Side-chain swaps in a nanobody against a bacterial peptidyl-prolyl cis-trans isomerase

Target isomerase: MSITTGKMVSIEYTLTLDNGDVADTNVGGDPLAFECGAGQIIPGLEKELEGLAEGDMKQVTVVPEEAYGAYVDEAVMDVPKSNVPEEGLSVGAYLQAQGEDGQILNGVITEIGDENVIIDFNHPLAGKTLTFDVKVLGVE

Starting nanobody: QVQLQESGGGLVQAGGSLRLSCAASGSLPAFKVWTWYRQAPGKQREWVATMEGESNTNYASSVEGRFTLSRDNAKNTVYLQMNSLKPEDTAVYYCNLLQRNDFYWGQGTQVTVSS

The two are predicted to dock like this:
Amino acid sequence: MSITTGKMVSIEYTLTLDNGDVADTNVGGDPLAFECGAGQIIPGLEKELEGLAEGDMKQVTVVPEEAYGAYVDEAVMDVPKSNVPEEGLSVGAYLQAQGEDGQILNGVITEIGDENVIIDFNHPLAGKTLTFDVKVLGVE
Amino acid sequence: QVQLQESGGGLVQAGGSLRLSCAASGSLPAFKVWTWYRQAPGKQREWVATMEGESNTNYASSVEGRFTLSRDNAKNTVYLQMNSLKPEDTAVYYCNLLQRNDFYWGQGTQVTVSS
Repeated sequence: MSITTGKMVSIEYTLTLDNGDVADTNVGGDPLAFECGAGQIIPGLEKELEGLAEGDMKQVTVVPEEAYGAYVDEAVMDVPKSNVPEEGLSVGAYLQAQGEDGQILNGVITEIGDENVIIDFNHPLAGKTLTFDVKVLGVE
Repeated sequence: QVQLQESGGGLVQAGGSLRLSCAASGSLPAFKVWTWYRQAPGKQREWVATMEGESNTNYASSVEGRFTLSRDNAKNTVYLQMNSLKPEDTAVYYCNLLQRNDFYWGQGTQVTVSS
């Protein structure tokens, strides 16, 4: 049975960045399950998995425009430490801000200084070319 | 449009355990950022824990070693296993999902830890 729109697909994958770093993997954990054609994974990956069957393996490279978009320097903000609740003052903490349109944005603290913190509101994978090594575990 | 529903809260004695769930109603892309927050009466909302993708987890120092995130992708659900609960953990717990550039909130679930 091959991967086509409407099938439930299970995969094992490792996501590697251009610098060789592994950004995400489910090897050793639960499979990633998704419905083909339902927009549940990034389009560049889904398209390359169509037609594969259980046991097939494929390496897929996806440019930022077909993944999580460009990295935006202006989304990295220097914020006074007094504006951050003490309970959320940790590197790796996700904080929320209200954007110009009233939308709520999630940012992560990347640095805590003496008087300020640096908060990055980019998606964690913004600006990254993504290489997936995929093994199809099941198609239903 | 995605909606989130938290569940699993309740009344528990100090030292006890609860498992919170946050289920999404829609189909979601693979890479997700799930975050739990909590808010006690009269206090500001506090970050608790975040899971980025499948394996990158971070915890607030007040819960590290006691709380554990996990997920079930087929059900679009993230779990917060809360062990060794203390009265200080009493709060409404909210989940938040960042997916691509969209984010979503649940309505919260009450956790009450009694002595």

The site combines target strands around D24 and Y94 with loops bearing Q40, Y68 and H123 to L125. The nanobody meets it with its three CDR loops and its framework. Numbering is sequential along each chain, rather than by an antibody scheme. Every structure and every effect on binding described here is computed, not measured. Each round alters the nanobody and compares it with the best design so far.

1. In CDR2, E52 hydrogen-bonds to target Y94 and packs against both Y94 and P124. What does E52G do? Prediction: the swap is damaging, and the starting design stays. No reliable pose emerges, so new contacts cannot be described. Glycine has no side chain, and probably leaves this patch without an anchor.

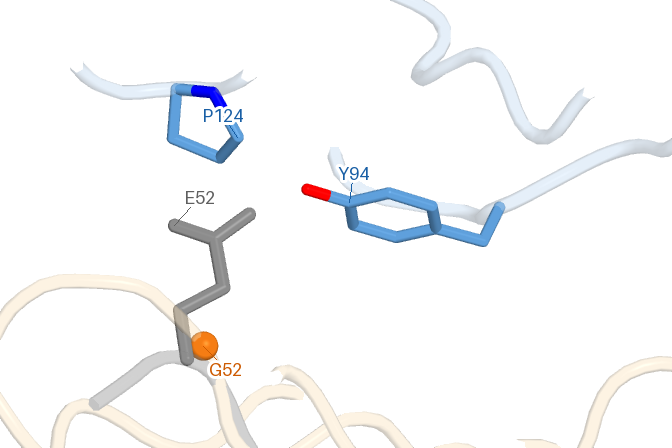
E52G overlaid on the earlier pose near target Y94 and P124, with the old side chain gray, the new residue orange and target residues blue. Only one of the repeated predictions is pictured each time, with dashes for its possible hydrogen bonds; only those that persist from model to model count as bonds in the text.

2. A30, in CDR1, only grazes target L32. How does A30I fare? Prediction: it is advantageous and is carried forward. Isoleucine packs against target Y13, L32 and I41, apparently filling a hydrophobic pocket that alanine is too small to occupy.

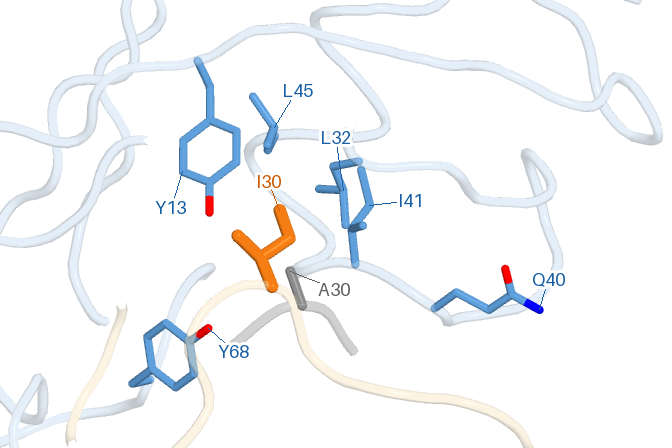
A30I among target Y13, L32, Q40, I41, L45 and Y68.

3. T50, in CDR2, rests against target Y94. What follows from T50L? Prediction: the variant binds worse, so threonine stays. Leucine still meets Y94, but binder V33 loses its packing there, Y37 its hydrogen bond to the Y94 backbone, and W47 its contact with target G92. Binder Y37 gains a bond to target N106. The extra bulk may unsettle a closely fitted surface.

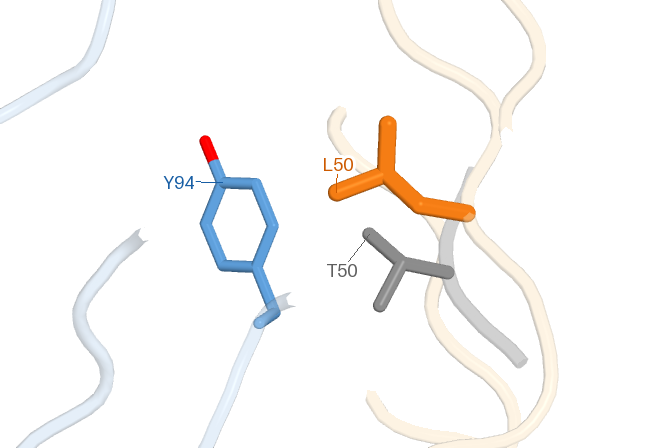
T50L beside target Y94.

4. R100, in CDR3, packs against target Y68 and hydrogen-bonds to the backbone of A67. What is the effect of R100G? Prediction: binding is essentially unchanged, and the swap is not adopted. Glycine makes no lasting contact, and binder F103 leaves target I104, while binder E54 gains a backbone bond with target V22. The arginine's contacts seem dispensable or readily offset.

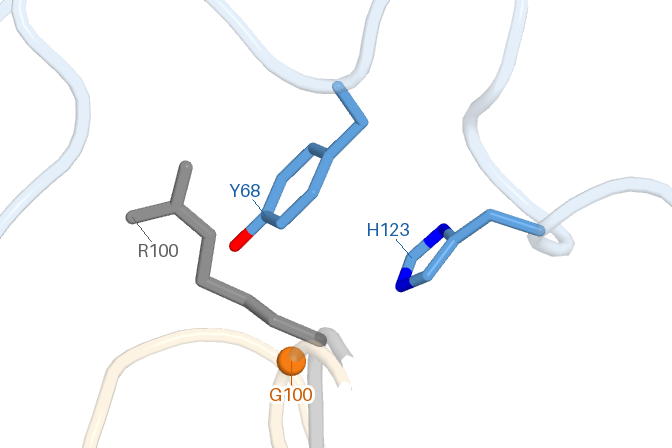
R100G near target Y68 and H123, with the old binder overlaid on the new pose.

5. P29, in CDR1, brushes target Q40. What happens with P29Y? Prediction: binding is improved, and Y29 is kept. Tyrosine itself only skims target L32 and Q40. Elsewhere, the backbone of binder F31 gains a hydrogen bond to target D24, binder L98 meets target Y94, and binder W47 trades Y94 for V91. Removing proline's backbone constraint may let the loop settle differently.

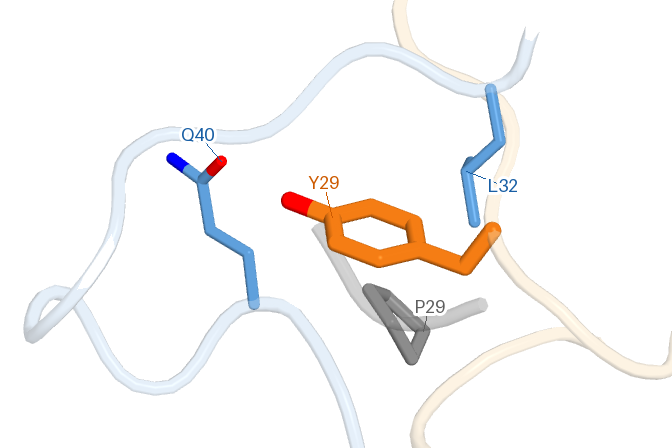
P29Y beside target L32 and Q40.

6. N101, in CDR3, hydrogen-bonds to target N106 and, through its backbone, to Q96. Where does N101G rank? Prediction: it is tolerated, ranking about level, and N101 stays. Glycine keeps the backbone bond and loses the other, suggesting that the side chain contributes little.

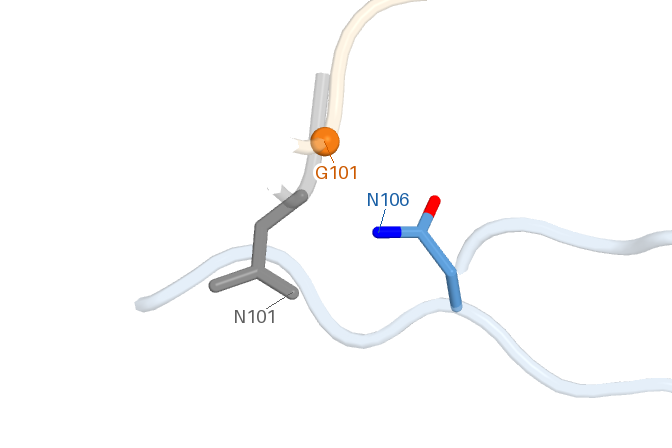
N101G beside target N106.

7. L28, in CDR1, lightly touches target L32, while F103, in CDR3, packs against target Y94, L95 and Q96. What do L28R and F103N do together? Prediction: the pair is superior by the score, and both are carried forward. R28 grazes target L32, A33 and Q40, and N103 hydrogen-bonds to target N106. Binder Y29 and F31 also gain packing on target Y68 and A23, respectively. This round alone cannot assign credit to either swap.

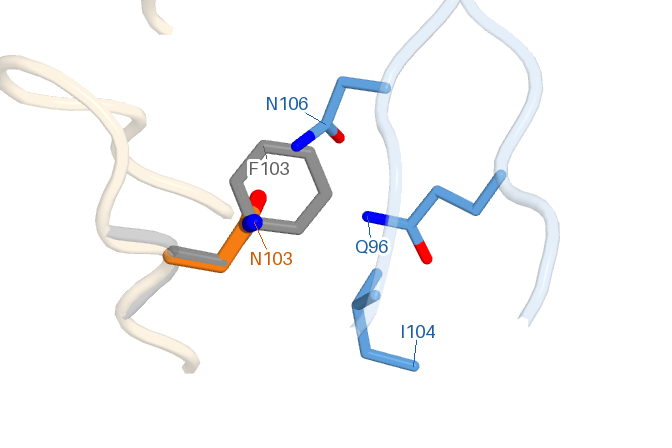
F103N near target Q96, I104 and N106, with the old binder overlaid on the new pose.

8. R28 has only those glancing contacts with target L32, A33 and Q40. What comes of R28L? Prediction: it ranks better and becomes the best design so far. Leucine again just brushes L32, so its own contacts explain little, though binder Y37 gains a hydrogen bond to target Q96 and binder W47 reaches target S90. This design differs from that of round 5 only by F103N, which isolates that swap as favorable.

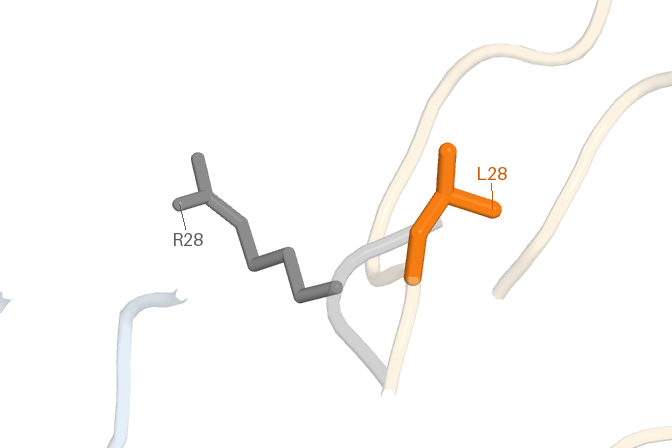
R28L, with the old binder overlaid on the new pose and no target residue close enough to draw.

9. Binder N103 hydrogen-bonds to target N106. How does N103H compare? Prediction: binding is greatly reduced, so asparagine stays. Histidine packs against target L105 and N106 without that bond. The bonds from binder I30 to target Y68 and from binder Y37 to target Q96 also disappear. Since phenylalanine also ranks below asparagine, a compact amide seems to fit here better than a ring.

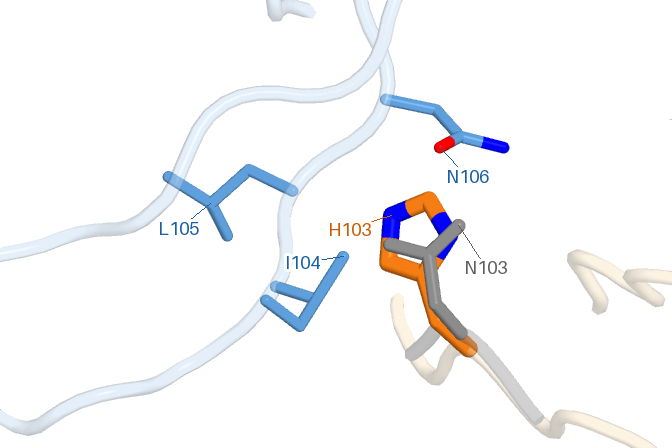
N103H near target I104, L105 and N106, with the old binder overlaid on the new pose.

10. Binder E52 still hydrogen-bonds to target Y94 and packs against Y94 and P124. What does E52N bring? Prediction: the variant is inferior by the score and is dropped. The shorter asparagine keeps the hydrogen bond but loses the packing. Binder K32 gains a salt bridge to target D24, while binder I30 loses its bond to target Y68. A hydrogen bond alone appears insufficient at position 52.

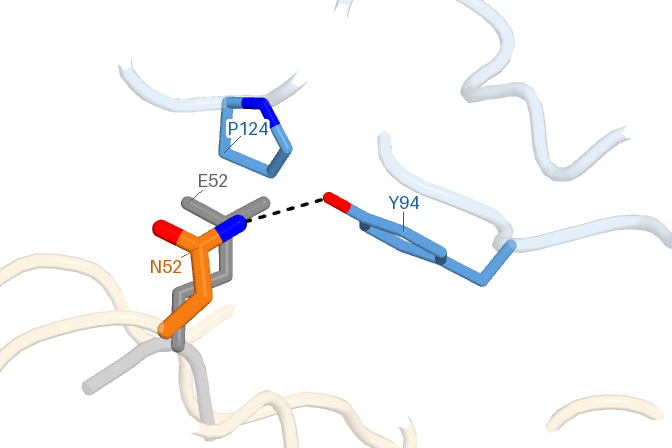
E52N beside target Y94 and P124.

11. Binder K32, in CDR1, sits at the fringe of target Y13 and D24. What does reversing its charge with K32E do? Prediction: it is damaging, and lysine stays. Glutamate finds no stable contact and the pose shifts, breaking the hydrogen bonds from binder F31 to target D24 and from binder Y37 to target Y94 and Q96. Repulsion from the acidic D24 is a plausible cause.

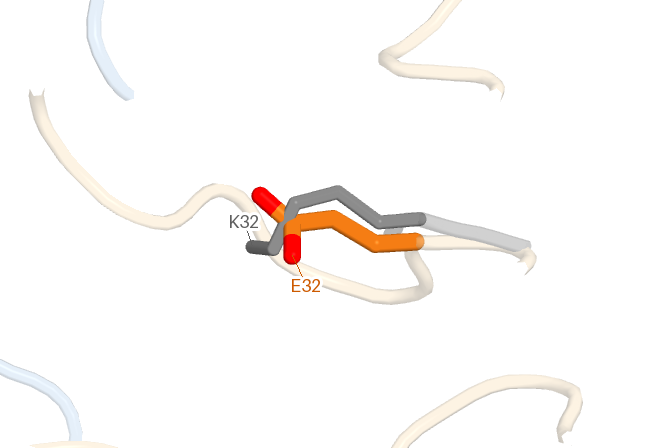
K32E, with the old binder overlaid on the new pose and no target residue near enough to show.

12. With binder E52 spanning target Y94 and P124, how does E52S fare? Prediction: it binds worse and is set aside. Serine makes only faint contact with either residue. Glycine, asparagine and serine are all shorter than glutamate and uncharged, so reach is a likely explanation, although charge may also matter.

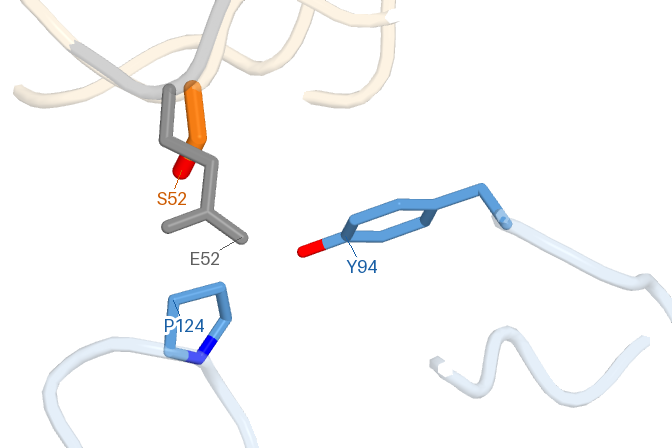
E52S beside target Y94 and P124.

13. E54, in CDR2, forms a backbone-to-backbone hydrogen bond with target A23, and its negative charge lies near that of D24. What results from E54L? Prediction: it ranks far worse, so E54 stays. Leucine packs against target D24 and T25, and its backbone bonds to D24. The pose shifts, and binder F31 and Y37 lose their bonds to target D24 and Y94, respectively. The new local contacts apparently come at the expense of the wider fit.

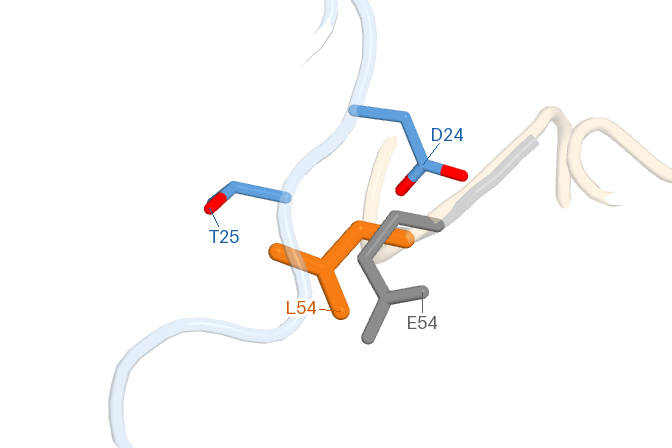
E54L near target D24 and T25, with the old binder overlaid on the new pose.

14. Binder Y29 now lies against target Q40. What is the effect of Y29K? Prediction: it is tolerated, with no clear change, and tyrosine stays. Lysine only skims target Y13, L32 and Q40. This fits the idea that round 5 owes more to losing proline than to gaining a ring.

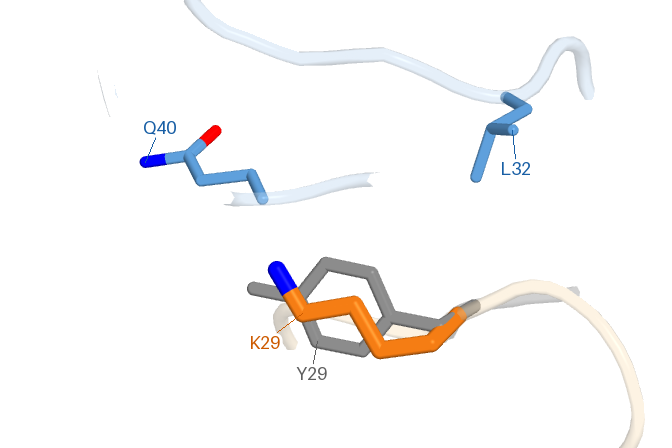
Y29K beside target L32 and Q40.

15. Binder E54 pairs with the backbone of target A23, close to the acidic D24. How does E54S do? Prediction: binding is sharply reduced, and the swap is rejected. Serine hydrogen-bonds to target D24 and the T25 backbone, but the pose shifts and binder F31 and Y37 again lose their bonds. Both replacements seem to draw position 54 onto D24, disturbing F31 there. The contacts do not explain why glutamate preserves the earlier pose.

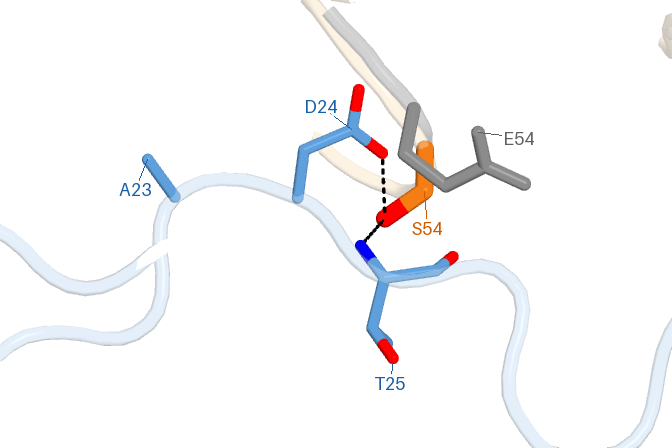
E54S near target A23, D24 and T25, with the old binder overlaid on the new pose.

The best design overall comes from round 8 and carries P29Y, A30I and F103N. It ranks far better than the start, with a confidently predicted interface.

Final nanobody: QVQLQESGGGLVQAGGSLRLSCAASGSLYIFKVWTWYRQAPGKQREWVATMEGESNTNYASSVEGRFTLSRDNAKNTVYLQMNSLKPEDTAVYYCNLLQRNDNYWGQGTQVTVSS

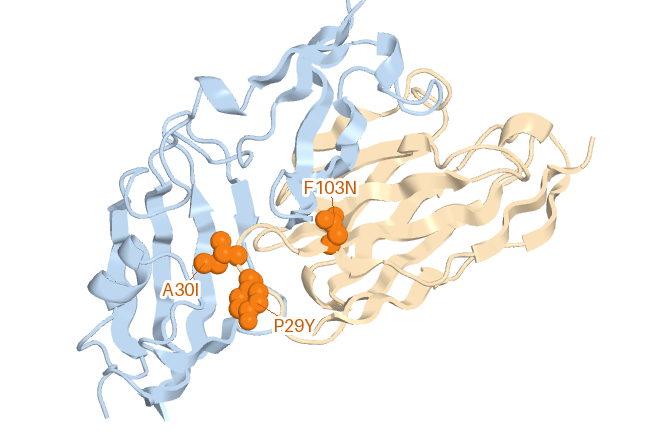
The whole final complex, with the target pale blue, the binder pale orange and side chains that differ from the start as orange spheres.

For this target, the predictions favor a hydrophobic side chain at binder position 30, where isoleucine finally sits against target Y13, L32 and F132. Beside it, binder F31 covers target A23 and H123 to L125. Target Y94 is a hub for binder V33, Y37, W47, T50 and E52, with a compact threonine preferred at 50 and a long glutamate at 52. Binder position 103 suits an asparagine that bonds to target N106, while K32 and E54 appear to support the pose around target D24. Tyrosine and lysine serve similarly at binder position 29, and 100 and 101 each tolerate glycine.

In the binder, the predictions argue against arginine at 28, proline at 29, an acid at 32, leucine at 50, shorter residues at 52 and rings at 103. They also disfavor leucine or serine at 54, where relieving an apparent charge conflict accompanies the loss of hydrogen bonds elsewhere in the interface.